# Side-chain swaps in a minibinder for a PqqD family protein

The target is a PqqD family protein from Pseudoclavibacter, possibly one domain of it. Its site combines strands open to backbone pairing, hydrophobic patches and loops bearing acidic residues.

Target sequence: MDLGTRDERRESEELFDAVVFPVQSLALVRDEETGDVTLLSLTDTDCKPLVLSGTAAVIWDELDGERTLRLVVSELAREYELDELVIGEQVLAFVTQLLDAQLLQKRASEATTT

Starting minibinder, 89 residues: SPSNYNNPISVSAEPKSKLQALFLQLLLLYRRLYLAMKAGDKKEKEKTRKEIKKTKKEIKKANPKGRRIEVEFQYKSKEERKEFLSLLQ

Predicted starting complex, target first:
């Protein structure tokens, strides 16, 4: 079964062209031994604390508000010598989950206006 | 190193250890403090600060080897940062 509807594919492509970055008012705890990051929005009372482990913590640290998600995926794939399509799917799933949790936000890339 | 990146992405609302459960508790208390600050609720601020101190002591007990735990905050403005940090001492 193909879970990628037409609207889901369009949303995915739009997301890759956006700049995705953390919400402005949040708190986090880093456990430097495990690399785990625990997050909470300070302003969204519906937000639950979330634990990011392994790959999730790595992706989180790359979302700095300076690059499109597409560039983030490309650079992660290069840095870790992994298949860009595989990393792209992982990053997309992660970002979608955290956007839904209101721990990430997005803005349109300036380049998309041409 | 590639060893720090693995394919399974783990995002969980459920703690896997007592220490991690205390991290979740601490973050919820930080939100409670932040909201009390924004509301100007002096009584709630003081109550929450006491709970934070208690939770930090529990974290020290659960982390006897003293592994590094960093707490970070992101803010809308420098004023907000300054005000909130003053409550945490």
């Amino acid at each position: 079964m193909d879970l990628g509807t037409r609207d889901e594919r369009r949303e995915s492509e739009e997301l890759f062209d956006a700049v995705v970055f953390p919400v402005q008012s949040l708190a986090l705890v880093r456990d430097e031994e495990t690399g785990d990051v625990t997050l909470l929005s300070l302003t969204d009372t519906d937000c639950k604390p979330l634990v990011l482990s392994g790959t999730a913590a790595v992706i989180w640290d790359e979302l700095d508000g300076e690059r499109t998600l597409r560039l983030v995926v490309s650079e992660l794939a290069r840095e870790y010598e992994l298949d860009e399509l595989v990393i792209g799917e992982q990053v997309l799933a992660f970002v979608t989950q955290l956007l839904d949790a209101q721990l990430l936000q997005k803005r349109a890339s300036e380049a998309t206006t041409t | 190193s590639p060893s720090n990146y693995n394919n399974p992405i783990s995002v969980s609302a459920e703690p896997k250890s007592k220490l991690q459960a205390l991290f979740l508790q601490l973050l919820l208390l930080y939100r409670r403090l932040y909201l009390a600050m924004k509301a100007g609720d002096k009584k709630e601020k003081e109550k929450t600060r006491k709970e934070i101190k208690k939770t930090k002591k529990e974290i020290k007990k659960a982390n006897p080897k003293g592994r590094r735990i960093e707490v970070e905050f992101q803010y809308k403005s420098k004023e907000e940062r300054k005000e909130f940090l003053s409550l945490l001492q």

All structures and binding changes here come from computational prediction, and none is measured. Each trial alters the parent, the best design so far; swapped residues always belong to the binder.

## Leucine 27 to phenylalanine, lysine 76 to arginine

Leu27 nestles among target strand residues including Val29, Thr38 and Leu40, while Lys76 rests against the target's Gln24. What happens when both grow?

The pair is predicted to be very harmful. No reliable pose emerges, so the new contacts are unknown. A rigid ring may not fit the leucine's space, though neither swap is tested alone.

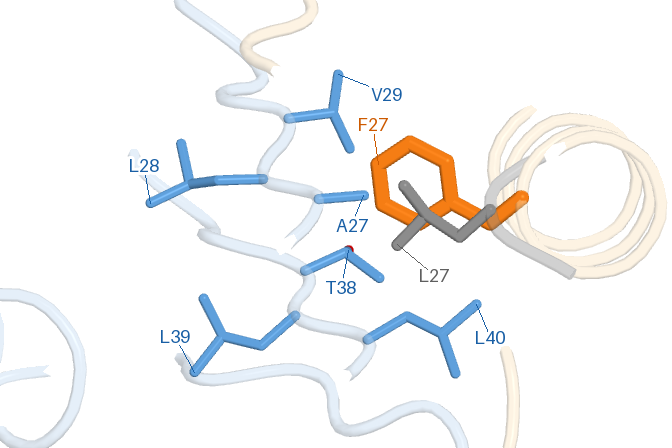
Leucine 27 to phenylalanine, with the old side chain gray, the new one orange, and target residues including Val29, Thr38 and Leu40 blue. Throughout, dashed lines are the polar contacts of just the one model drawn; a bond that most other predictions lack is treated as absent in the text.

## Glutamate 72 to tryptophan

Glu72 lies against the target's Leu28, pairs with its backbone and forms a salt bridge with target Arg30. How does a large aromatic fare here?

The swap is predicted to be harmless, and the parent stays. Trp72 loses the salt bridge but keeps both interactions with Leu28, suggesting that the charge is dispensable.

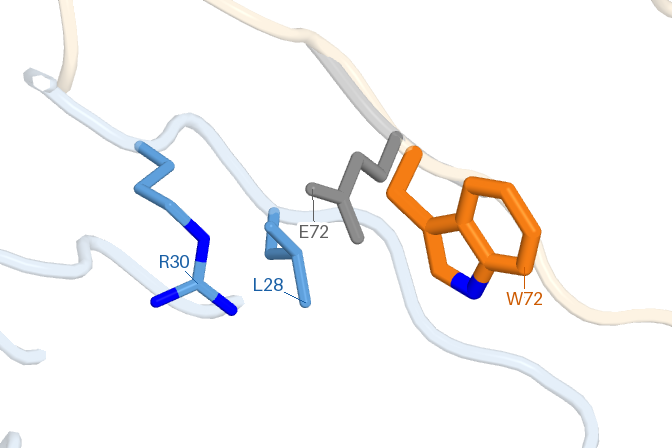
Glutamate 72 to tryptophan, beside target Leu28 and Arg30.

## Arginine 31 to tyrosine, arginine 67 to asparagine

Arg31 lies along the target's Leu40, Leu42 and Thr45 and hydrogen-bonds to its backbone at Asp44 and Cys47. Arg67 forms salt bridges with target Asp31 and Glu33. What follows from replacing both arginines?

A far weaker binder is expected, and it cannot be placed on the target with confidence. Tyrosine probably cannot reproduce arginine's hydrogen bonds to the loop, although losing the charge at position 67 could also contribute.

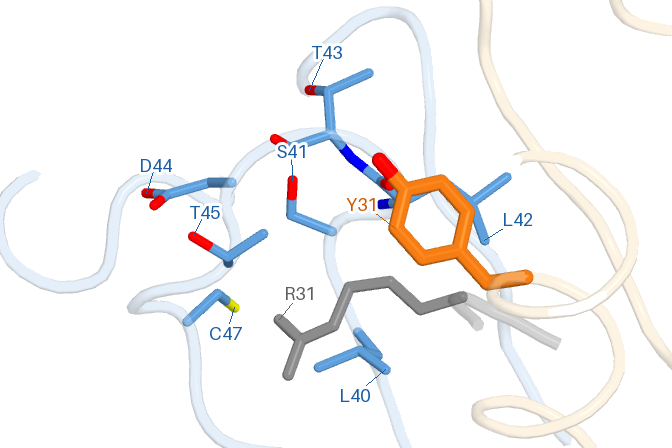
Arginine 31 to tyrosine, laid onto the parent's pose near target Leu40, Leu42, Asp44 and Cys47.

## Isoleucine 9 to alanine, glutamate 72 to glutamine

Ile9 reaches from a loop to the target's Thr55, Ala56, Ile59, Gln90 and Phe94. Glu72 pairs its charge with target Arg30. What comes of trimming one and neutralizing the other?

Together they are predicted to be helpful, and this variant becomes the parent. Ala9 touches only Thr55 and Ala56, while Gln72 holds on to target Leu28 without the salt bridge. Lost contacts do not explain a gain; perhaps a smaller residue lets the loop settle more easily.

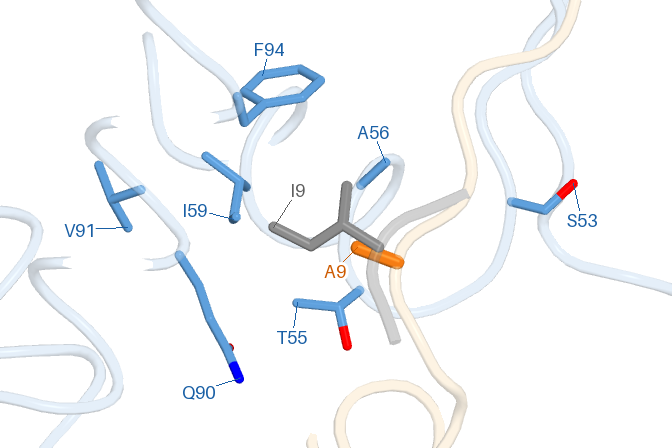
Isoleucine 9 to alanine, near target Thr55, Ala56, Ile59 and Phe94.

## Leucine 24 to methionine, glutamate 70 to arginine

Leu24 touches the target's Thr38 and Pro49. Glu70 pairs with the backbone of target Arg30, close to the negative Glu32. What do a more flexible side chain and a reversed charge do?

This variant is expected to be a stronger binder, and both swaps carry forward. Met24 retains only Pro49. Arg70 keeps the backbone pairing and forms a salt bridge with Glu32, while the binder's Gln72 gains a hydrogen bond to Arg30. Turning repulsion into attraction plausibly outweighs the new proximity to positive Arg30, but methionine may share the credit.

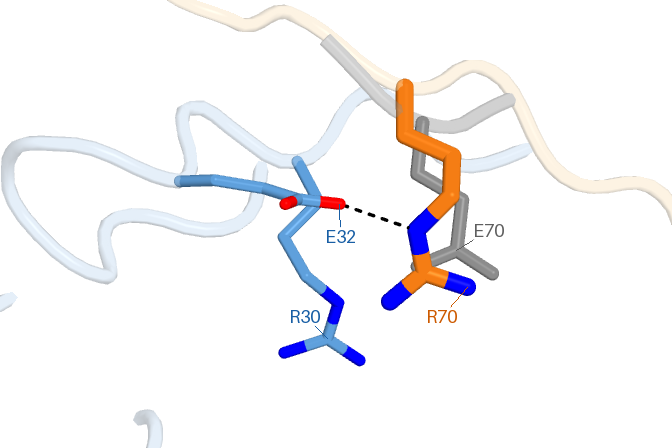
Glutamate 70 to arginine, beside target Arg30 and Glu32.

## Asparagine 7 to glutamine, proline 8 to threonine

Both loop residues graze the target's Thr55, and Pro8 also skims its Ser53 and Gln90. Does changing them matter?

Predicted binding hardly moves, so the parent stays. Gln7 makes a backbone hydrogen bond to Gln90, and Thr8 makes one to Thr55. These may merely replace bonds to water.

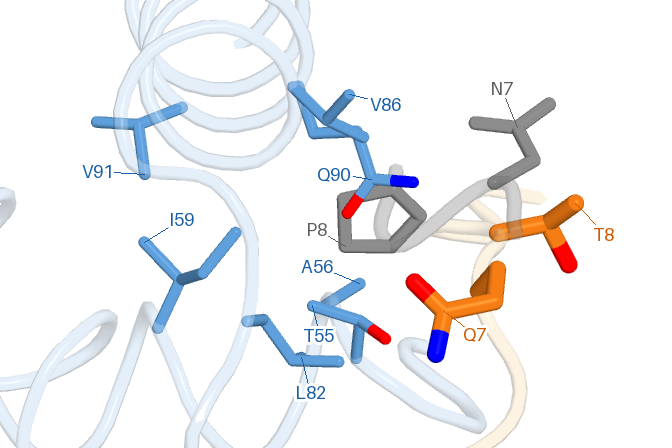
Asparagine 7 to glutamine and proline 8 to threonine, near target Thr55 and Gln90.

## Arginine 31 to phenylalanine, tyrosine 34 to threonine

Arg31 bonds to the target's backbone at Asp44 and Cys47, and Tyr34, a helical turn away, leans on target Leu42 and Thr43. How does that loop receive the replacements?

The swaps are predicted to be harmful and are dropped. Phe31 keeps only Leu42, which Thr34 scarcely reaches. The binder's Leu28 also loses target Leu40, and Gln72 its bond to target Arg30. Phenylalanine's ring cannot donate arginine's hydrogen bonds, a likely cost, though shrinking Tyr34 may matter too.

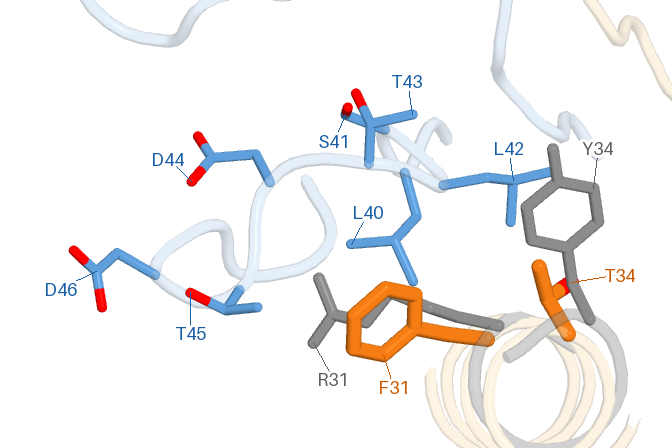
Arginine 31 to phenylalanine and tyrosine 34 to threonine, near target Leu42, Thr43 and Asp44.

## Tyrosine 75 to methionine

Tyr75, just past the binder's second strand, shares a backbone hydrogen bond with the target's Gln24. What does methionine change?

A stronger binder is expected, and it becomes the parent. Met75 gives up that bond and settles against target Leu42. This lone swap owns the gain, probably because a flexible, nonpolar chain fits well against leucine.

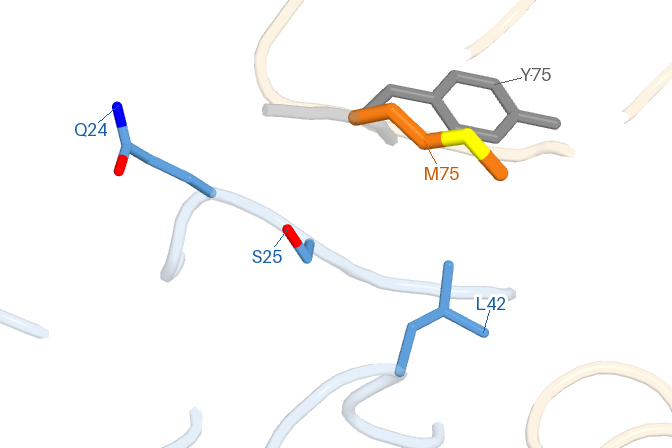
Tyrosine 75 to methionine, with target Gln24, Ser25 and Leu42.

## Alanine 13 to leucine, phenylalanine 73 to methionine

Ala13 touches the target's Lys48, and Phe73 its Ala27. What is the effect of different hydrophobic shapes?

They are predicted to be harmless but are not kept. Leu13 adds target Leu50, Met73 retains Ala27, and the binder's Gln72 loses its bond to target Arg30. These changes may be minor or may cancel.

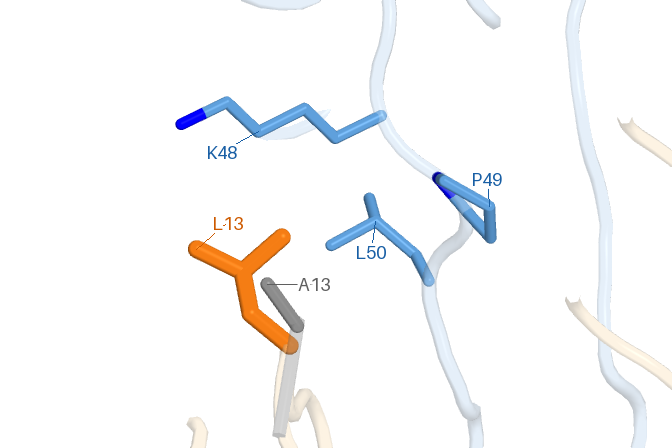
Alanine 13 to leucine, beside target Lys48, Pro49 and Leu50.

## Asparagine 4 to serine, tyrosine 5 to phenylalanine

In the first helix, Asn4 makes a backbone hydrogen bond to target Thr55. Tyr5 makes one to target Gln90 and touches Leu82. What if the first shortens and the second loses its hydroxyl?

Expected binding is about the same, leaving the parent in place. Both bonds disappear, while Phe5 spreads across target residues including Val58, Leu76, Tyr80 and Ile87. Added burial may offset the lost bonds.

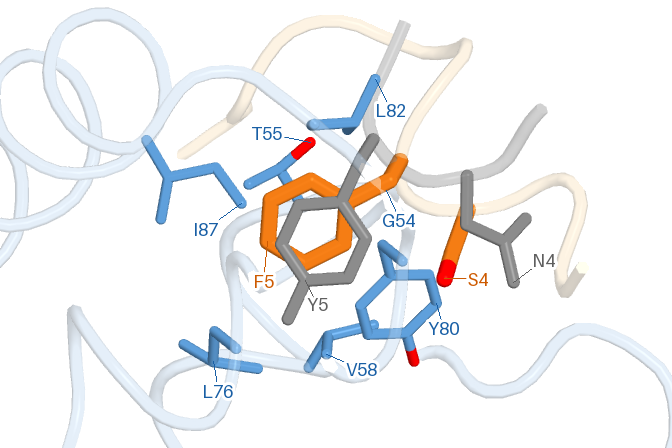
Asparagine 4 to serine and tyrosine 5 to phenylalanine, near target Thr55, Tyr80 and Leu82.

## Proline 8 to serine

Pro8 only brushes the target's Thr55 and Gln90. Does a less constrained residue make a difference?

Serine is predicted to be harmless and is not adopted. Like threonine earlier, it gains a backbone hydrogen bond to Thr55, perhaps at the price of a floppier loop.

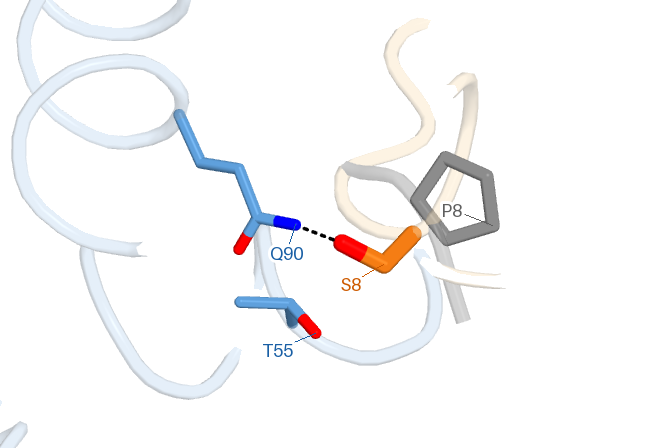
Proline 8 to serine, with target Thr55 and Gln90.

## Proline 8 to glutamine, alanine 13 to phenylalanine

Pro8 sits at the fringe of target Thr55 and Gln90, and Ala13 meets target Lys48. What does extra bulk bring?

The predicted effect is neutral, and the parent stands. Gln8 makes only glancing contact, while Phe13 reaches target Leu50, as leucine did. Covering that residue from here seems to add little.

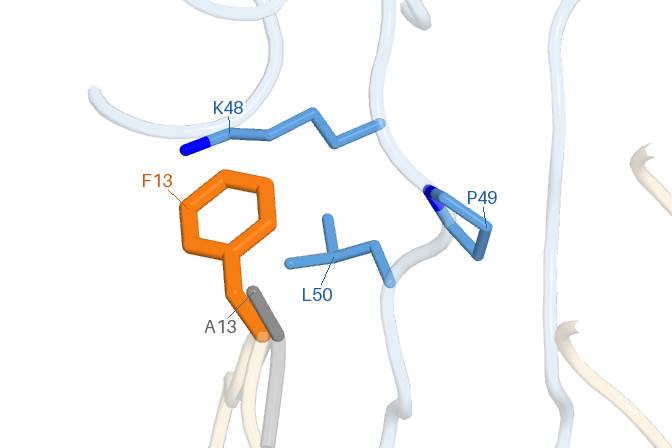
Alanine 13 to phenylalanine, beside target Lys48, Pro49 and Leu50.

## Alanine 9 to glycine, lysine 76 to glutamine

Ala9 rests on the target's Ala56, and Lys76 on its Gln24. What happens without the methyl group and the charge?

Removing them is predicted to be harmless, with no change of parent. Gly9 makes a backbone hydrogen bond to target Thr55, Gln76 bonds to Gln24, and Gln72 loses its bond to target Arg30. Position 9 apparently needs no bulk.

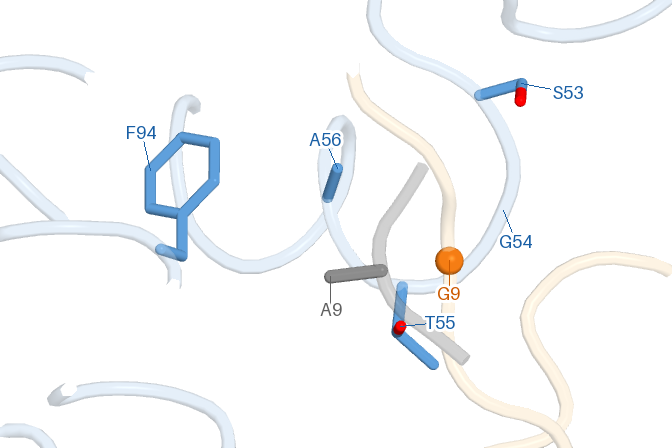
Alanine 9 to glycine, near target Thr55, Ala56 and Phe94.

## Leucine 28 to glutamate, arginine 67 to tyrosine

The binder's Leu28 touches target Leu40 and Pro49, while Arg67 bridges to target Asp31 and Glu33. How does a shift toward negative charge play out?

The variant is expected to bind much like the parent, which stays. Glu28 keeps Pro49, and Tyr67 lies against Glu33 without salt bridges. New contacts may compensate: binder Asn7 pairs with the backbone of target Thr55, and binder Phe23 meets Asp31. This points toward Arg31 as the costlier loss in the earlier double arginine swap.

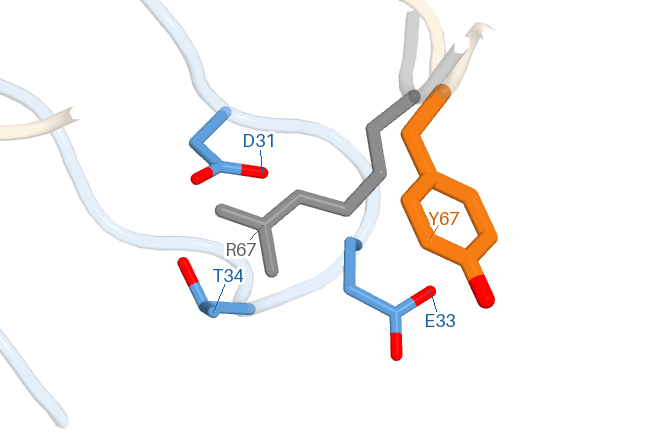
Arginine 67 to tyrosine, with target Asp31, Glu33 and Thr34.

## Leucine 35 to histidine, isoleucine 69 to histidine

Leu35 lightly contacts the target's Leu42 and Thr45, and Ile69 its Val29 and Arg30. What do polar rings do here?

The histidines are predicted to be harmless and are left behind. His35 bonds to the backbone of Leu42 and touches target Thr43 and Thr45; His69 meets Val29. Binder Asn7 gains backbone pairing with target Thr55, while Gln72 loses its bond to Arg30. The contacts do not explain the lack of gain.

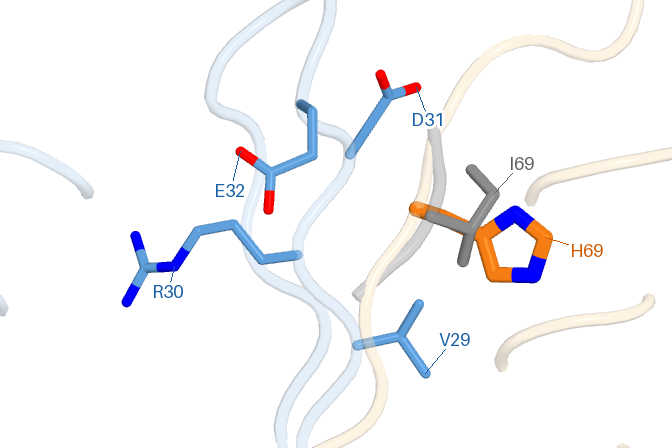
Isoleucine 69 to histidine, near target Val29 and Arg30.

## Tyrosine 5 to glycine, serine 10 to tyrosine

Tyr5 contacts the target's Leu82 and Gln90, while Ser10 pairs with the backbone of target Ser53. What if one position loses a ring and the other gains one?

Neither a stronger nor a weaker binder is expected, and the parent remains. Gly5 just grazes target Val86, while Tyr10 keeps the pairing and leans on Ser53. Either Tyr5 contributes little or the new ring makes up for it.

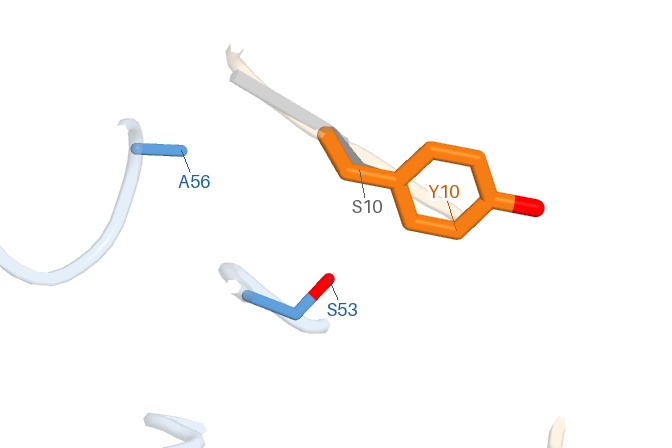
Serine 10 to tyrosine, beside target Ser53 and Ala56.

## What this target wants from a binder

The best design carries isoleucine 9 to alanine, leucine 24 to methionine, glutamate 70 to arginine, glutamate 72 to glutamine and tyrosine 75 to methionine. It is expected to be a far stronger binder than the start.

Its sequence: SPSNYNNPASVSAEPKSKLQALFMQLLLLYRRLYLAMKAGDKKEKEKTRKEIKKTKKEIKKANPKGRRIRVQFQMKSKEERKEFLSLLQ

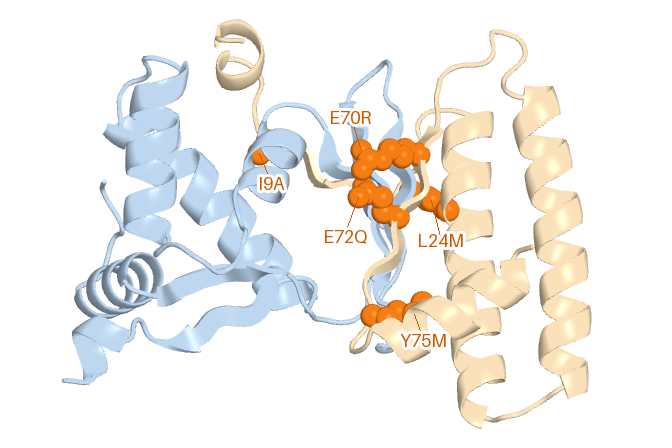
The final complex, with the target pale blue, the binder pale orange and side chains that differ from the start as orange spheres.

The predictions favor backbone pairing along both binder strands: positions 10 and 12 with target Ser53 and Val51, and positions 70, 72 and 74 with target Arg30, Leu28 and Leu26. The binder's Val11, never varied, sits against target Leu50, Leu52 and Phe94.

On the binder's second helix, they favor leucine at 27 against the target's strands, arginine at 31 bonding to its loop, and tyrosine at 34 alongside. Elsewhere on the binder they favor a small residue at 9, a positive one at 70 facing target Glu32, and a flexible hydrophobic one at 75 against target Leu42, with Met24 and neutral Gln72 as companions. Of the gains, only that of Met75 is isolated.

The predictions argue against aromatic rings at binder positions 27 and 31, though that evidence comes from paired swaps. Extra contacts at positions 5, 8, 13, 35 and 69 bring no clear predicted benefit.